Designing a minibinder against Coprobacter shikimate kinase

This site on Coprobacter shikimate kinase poses a problem of mixed chemistry. Aromatic and aliphatic side chains lie among glutamates and arginines, so a binder has to cover greasy surface while accommodating charges of both signs.

The target sequence: MKRIFLTGYMGSGKSTLGLRLAQKAGLSFIDLDHYIETRFRKTINEIFAEKGEKEFRIIERNMLREVGEFEDVIIATGGGAPCFFDNIDYMNKQGCCIYLQTTPEILFQRLKHARSNRPLLRDKTDSELMEFIKTNLSAREEKYKRSSIIFDTGELESYDAIEKAVERLYTIIEQK

The starting design, a 64-residue minibinder: MRKEIKKLIKEKVREAAKEKGIRLKRFGSINVAVIKRKGRYRVFAEIRDEDGIRYLFFDFKVSR

Modelled complex:
């Protein structure tokens, strides 16, 4: 029985790599944010707007503990989930955590073209966005690095790059 | 026995999709995650096709 959690900053490729890795490995795939949205019948943005961050993080913790009971699964977590409460400890207990490590420069390129449905990002200039990424990632990376595996994603800008990253990940999870 | 449960899960996913008005397409994918919990099965399913991505969440019981 395998259970794998993917951690990392927004834009690190958790869903892109996670879904393809699950397909290759014959595992199920759960995106924690989509799980939450399905359970609450609201978007993450709607939950956040109605209840605020503190309550959302409690919901997120509770839903993480729900998905952490699924078997033979890859779970992509939101960028904040590993950073709150004892969530990273829970995930390491329940399965194998992989931190998808990506440089701030690559994250910036991906996020500057991100959809305007990200409230924390929509009003930032390019310079403000880069500084936000560096500061926020620096604050969070201690928790991400508590993952049992740190995986350098490299560039994911072509199908070939994505497939190579998926192959590298597959080799790693087969050895565990 | 596990084969029997996999067949039942597929049936329940199709029923849940129909109840929500989701028409399952010939070309697409249905990704299913399942756990057994207190004599019940909890199902989270992703339906991905030309109409987009839709999600199902439901429990069902196998008894008798």

All structures and binding outcomes described here come from computer prediction, not from measurement in a laboratory.

The binder initially meets the target with three strands. On the first, Val32 makes a backbone hydrogen bond to target Ser28, while Ala33 and Ile35 lie against target Phe70. The second contributes Arg42 and Phe44, and the third lays Tyr55 and Phe57 along a target helix. This design is the current lead at the outset, and each trial edits the current lead and is compared with it.

1. Problem: What does S29K do on the binder's first strand? Solution: Predicted binding is essentially unchanged. Ser29 has no stable contact with the target, and the longer lysine only grazes target Gln23. A salt bridge also appears between binder Arg37 and target Glu69, without evident benefit. The edit is not kept.

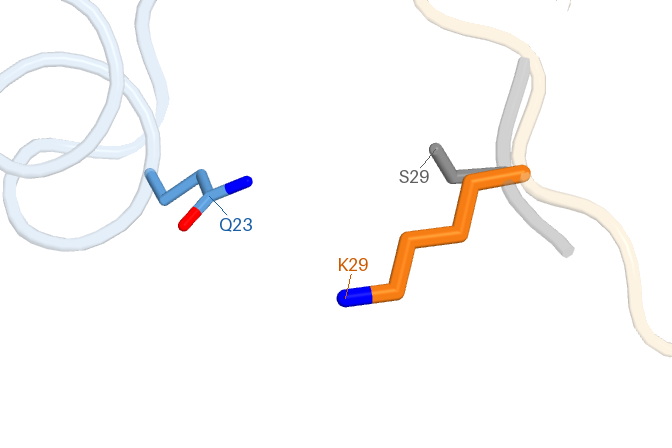
S29K near target Gln23, with the old side chain in gray, the new one in orange and the target in blue. Each close-up shows one of several predicted models, with close polar atoms joined by dashes; the text counts only contacts that most of the models share.

2. Problem: How does I35V, which trims one carbon from a first-strand side chain, fare? Solution: Predicted binding is improved, and this becomes the current lead. Valine rests against target Glu69 and Phe70, as isoleucine does, and binder Arg42 now also reaches Phe70. The smaller residue may let its neighbors settle closer.

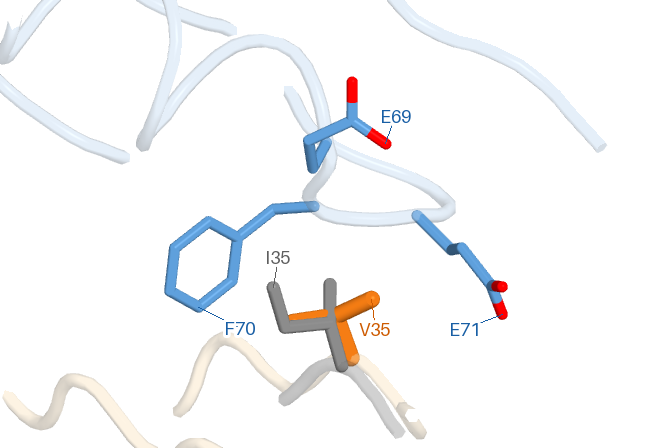
I35V beside target Glu69, Phe70 and Glu71.

3. Problem: What if V35R puts a long, charged side chain in the same place? Solution: The edit is predicted to be advantageous and is carried forward. Its partners remain target Glu69 and Phe70, so the contacts alone do not explain the gain. Arginine's hydrocarbon stem may preserve the packing while its charge suits the acidic surroundings.

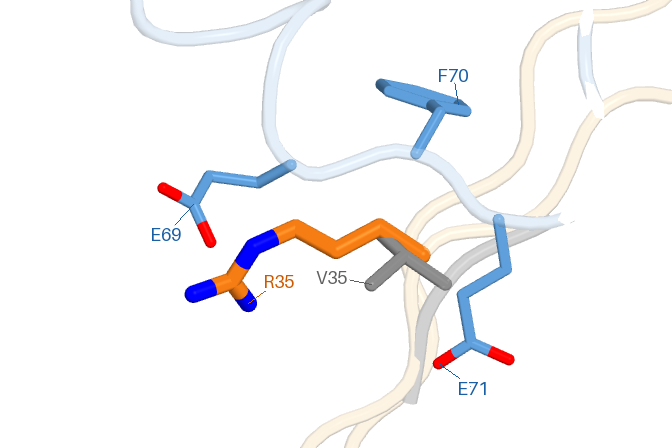
V35R beside target Glu69, Phe70 and Glu71.

4. Problem: What follows from K36R/F44E, on the first and second strands? Solution: Predicted binding is greatly reduced, and the pair is dropped. The model cannot place this binder reliably. In the current lead, Lys36 just brushes target Glu71, whereas Phe44 nestles among target Ile30, Tyr35, Thr38 and Phe70. Burying a carboxylate there is the likelier cause, though the edits are not separated.

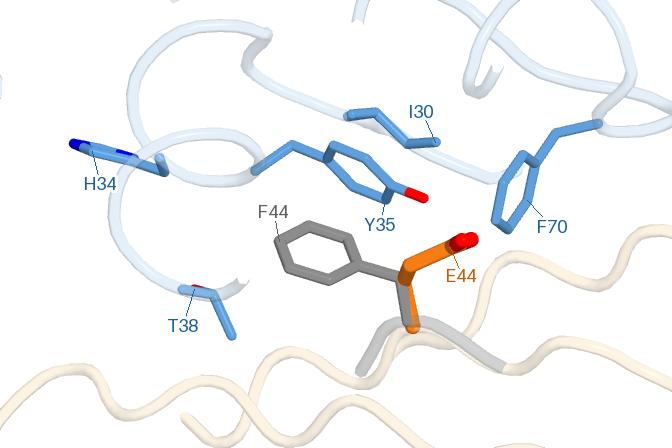
F44E laid onto the earlier pose, among target Ile30, His34, Tyr35, Thr38 and Phe70.

5. Problem: How does the third strand respond to F57N? Solution: By the model, the variant is far less likely to bind, so Phe57 stays. Asparagine still contacts target Tyr35 and Arg39 and adds a hydrogen bond to Thr38, while binder Phe44 picks up target His34. These additions apparently cannot repay the loss of a broad hydrophobic side chain.

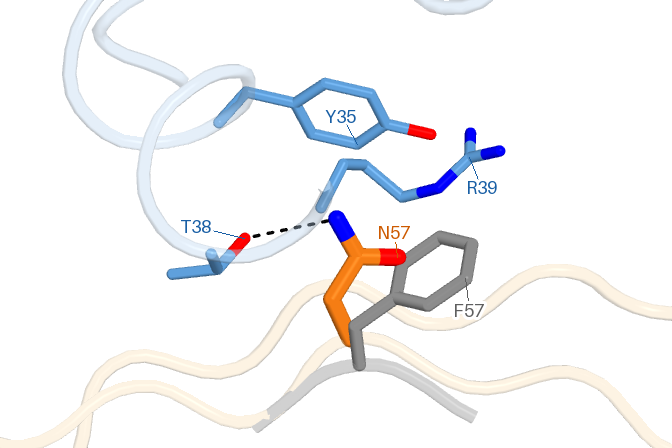
F57N with target Tyr35, Thr38 and Arg39.

6. Problem: What does K36N, a change to a short neutral amide, do? Solution: Predicted binding is reduced, and the edit is discarded. Lysine's faint contact with target Glu71 disappears and the binder shifts. Binder Val32 and Val34 lose their backbone hydrogen bonds to target Ser28 and Glu71, and Ala33 leaves target Ile30. Binder Asn31 instead meets Ser28, Ile30 and Phe70. A long, positive residue at 36 may help align the strand.

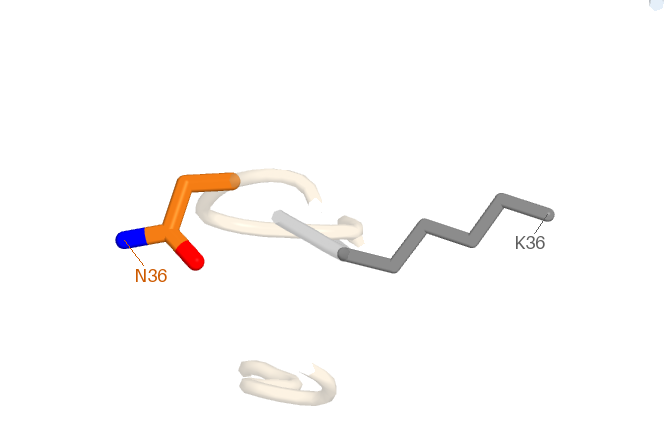
K36N with the old binder laid onto the new pose and no target residue near enough to draw.

7. Problem: How does K20E/K36R, spanning the binder's helix and first strand, turn out? Solution: The design is more likely to bind, by the model, and becomes the current lead. Where Lys20 has no lasting partner, Glu20 forms a salt bridge with target Arg41. Arg36 turns a glancing contact with target Glu71 into packing, a salt bridge and a backbone hydrogen bond. Both pair opposite charges, and either or both may supply the gain.

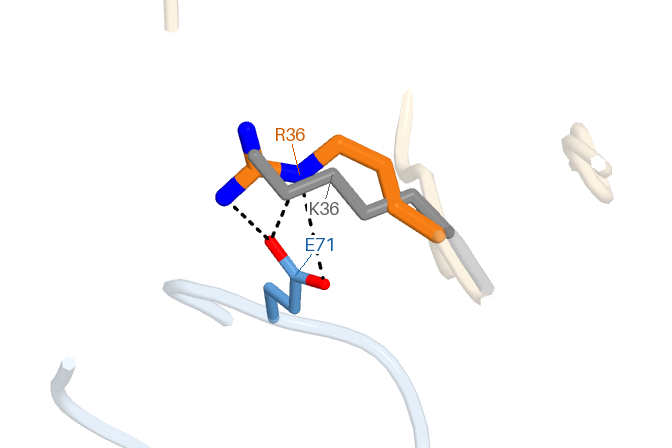
K36R next to target Glu71.

8. Problem: What is the effect of R36L/Y55W, on the first and third strands? Solution: The pair is predicted to be severely damaging and is rejected. No dependable bound arrangement emerges. Leucine cannot reproduce the salt bridge to target Glu71, and the bulkier tryptophan replaces a tyrosine that hydrogen-bonds to target His34 and lies against His34 and Thr38. Either change could be responsible.

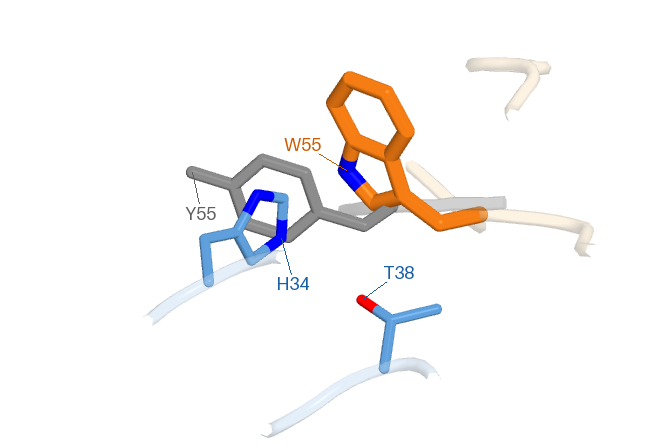
Y55W with target His34 and Thr38.

9. Problem: What happens when R42L/F44V puts two aliphatic residues on the second strand? Solution: Predicted binding is sharply reduced, so the current lead stands. The binder's placement becomes uncertain. Leucine removes the charge that pairs Arg42 with target Glu66, and valine is probably too short to fill Phe44's space between target Tyr35 and Phe70. Their separate costs are unknown.

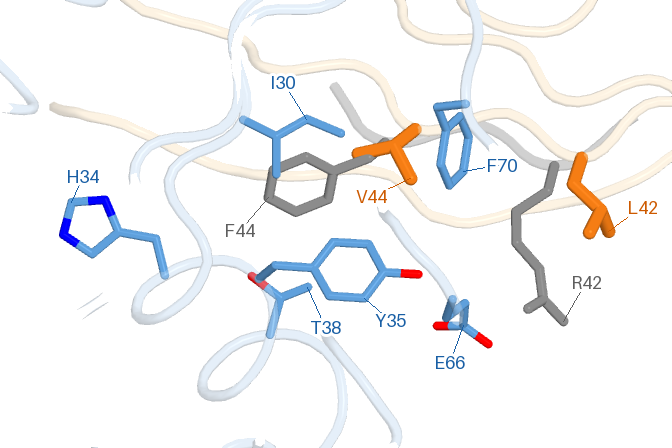
R42L/F44V among target Ile30, His34, Tyr35, Thr38, Glu66 and Phe70.

10. Problem: Where does V34W/F57E, on the first and third strands, leave the design? Solution: It is much less likely to bind, by the model, and neither edit is retained. There is no trustworthy complex to inspect. Binder Val34 bonds to target Glu71 backbone to backbone, which a bulky tryptophan might disturb. Glutamate at 57 gives up hydrophobic cover for target Tyr35, plausibly echoing F57N despite the positive Arg39 nearby.

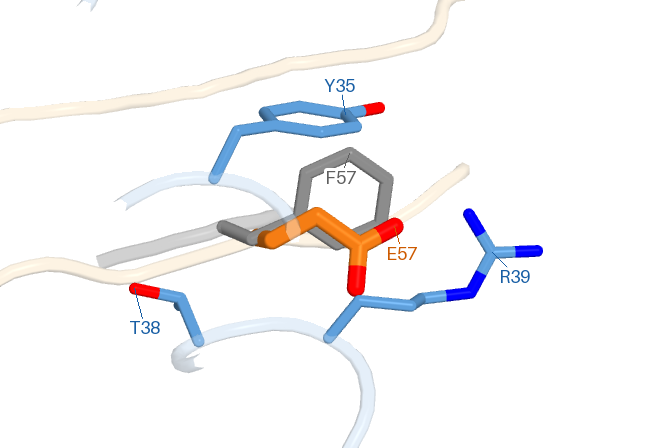
F57E with target Tyr35, Thr38 and Arg39.

11. Problem: What does S29K do in the current lead? Solution: It is predicted to be tolerated, with no clear gain, and is again left out. Lysine skims target Gln23 where serine has no regular partner, suggesting that this position lies at the margin of the interface.

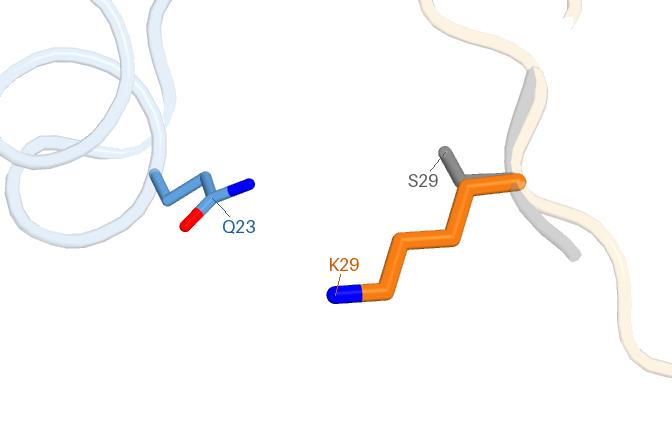
S29K near target Gln23.

12. Problem: How do the two new rings of R35H/F57W fare? Solution: Predicted binding is heavily reduced, and both edits are dropped. Binder His35 loses arginine's hold on target Glu69 and Phe70. Trp57 keeps target Tyr35 and Arg39, adding contact with Thr38 and a hydrogen bond to Tyr35. However, the binder shifts as in trial 6, losing the same backbone bonds while Asn31 moves in. Local gains seem unable to offset a displaced first strand, whichever edit moves it.

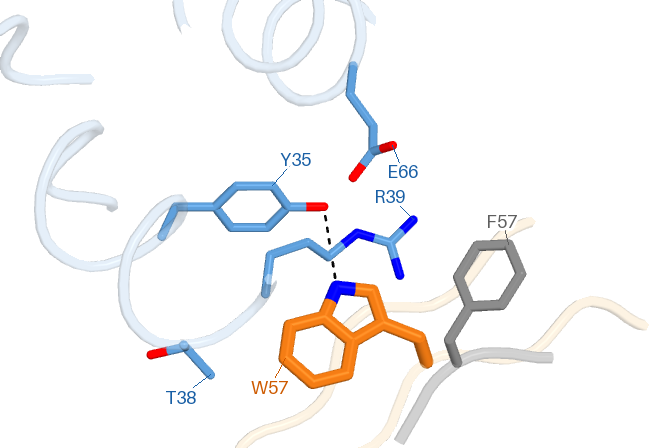
F57W with the old binder laid onto the new pose, near target Tyr35, Thr38, Arg39 and Glu66.

13. Problem: What comes of E20Q/R36K, two chemically modest swaps? Solution: They are predicted to be damaging and are not adopted. Neutral Gln20 loses the salt bridge to target Arg41, and Lys36 returns to only light contact with target Glu71. This supports trial 7, again without showing which position matters more.

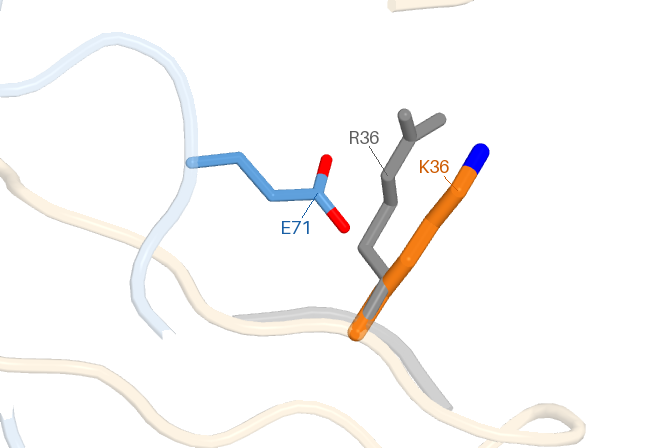
R36K next to target Glu71.

14. Problem: How does the second strand take F44D/R48A? Solution: The model makes binding far less likely, and the current lead is retained. The variant finds no convincing position on the target. Since Arg48 scarcely reaches target Leu19, suspicion falls mainly on the short, charged aspartate, which is ill suited to the largely nonpolar surroundings of Phe44.

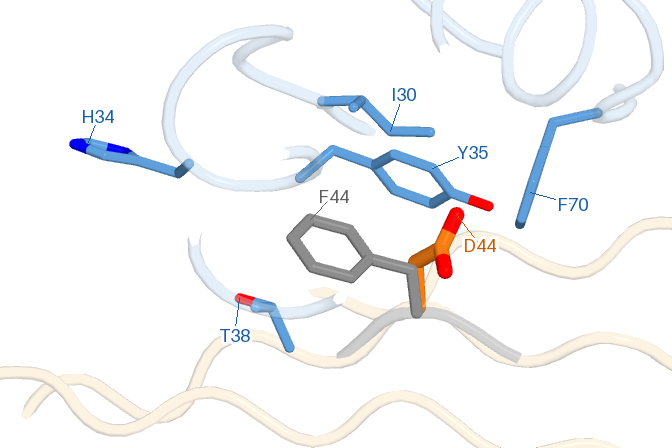
F44D laid onto the earlier pose, among target Ile30, His34, Tyr35, Thr38 and Phe70.

15. Problem: What if F44A/F57L replaces both rings with smaller nonpolar groups? Solution: Predicted binding is greatly reduced, and the pair is set aside. Ala44 still touches target Tyr35 and Phe70 but loses Ile30 and Thr38, and binder Arg36 loses its backbone hydrogen bond to target Glu71. Leu57 keeps target Tyr35 and Arg39, so the contacts point toward an underfilled space at 44.

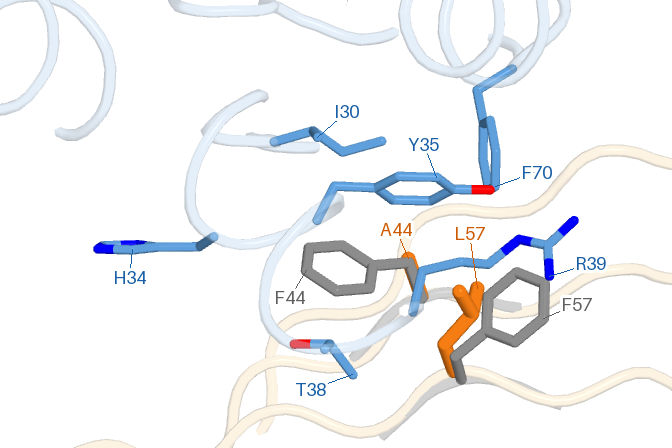
F44A/F57L among target Ile30, His34, Tyr35, Thr38, Arg39 and Phe70.

16. Problem: What does L56I/F57L do on the third strand? Solution: Predicted binding is improved, and both edits are kept. Ile56, like leucine, hardly meets target Thr38, and Leu57 preserves the packing against target Tyr35 and Arg39. Binder Arg42 gains a hydrogen bond to Tyr35, perhaps through a subtly better fit, though neither edit can claim sole credit. The result further implicates F44A in trial 15.

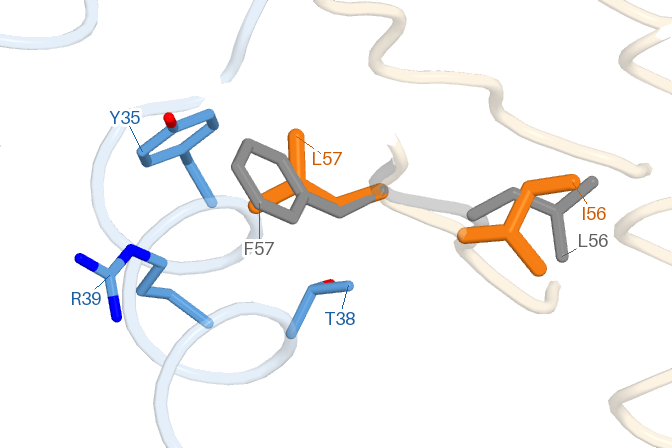
L56I/F57L with target Tyr35, Thr38 and Arg39.

The design from trial 16 is the best overall, carrying K20E/I35R/K36R/L56I/F57L relative to the start. Its predicted binding is greatly improved, and its interface is modelled with confidence.

The final sequence: MRKEIKKLIKEKVREAAKEEGIRLKRFGSINVAVRRRKGRYRVFAEIRDEDGIRYILFDFKVSR

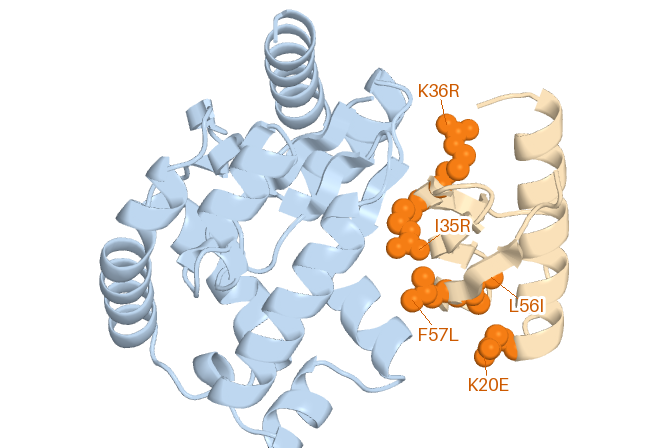
The whole final complex, with the target pale blue, the binder pale orange and side chains that differ from the start as orange spheres.

The predictions favor a hydrophobic center. Binder Phe44 covers target Ile30, His34, Tyr35, Thr38 and Phe70, supported by Ala33 and Tyr55. Position 57 suits a nonpolar residue, leucine or phenylalanine, against target Tyr35 and Arg39. Alongside, binder Val32 and Val34 hold the first strand through backbone hydrogen bonds to target Ser28 and Glu71.

Around that center, the predictions favor complementary charges: binder Glu20 facing target Arg41, Arg42 facing target Glu66, and Arg35 and Arg37 near target Glu69. Arg36 is favored together with Glu20, although its contact with target Glu71 is not a steady feature of the final model. They argue against asparagine at 36 or 57 and against edits that displace the first strand. On the less direct evidence of paired edits, small or acidic residues at 44 are also best avoided.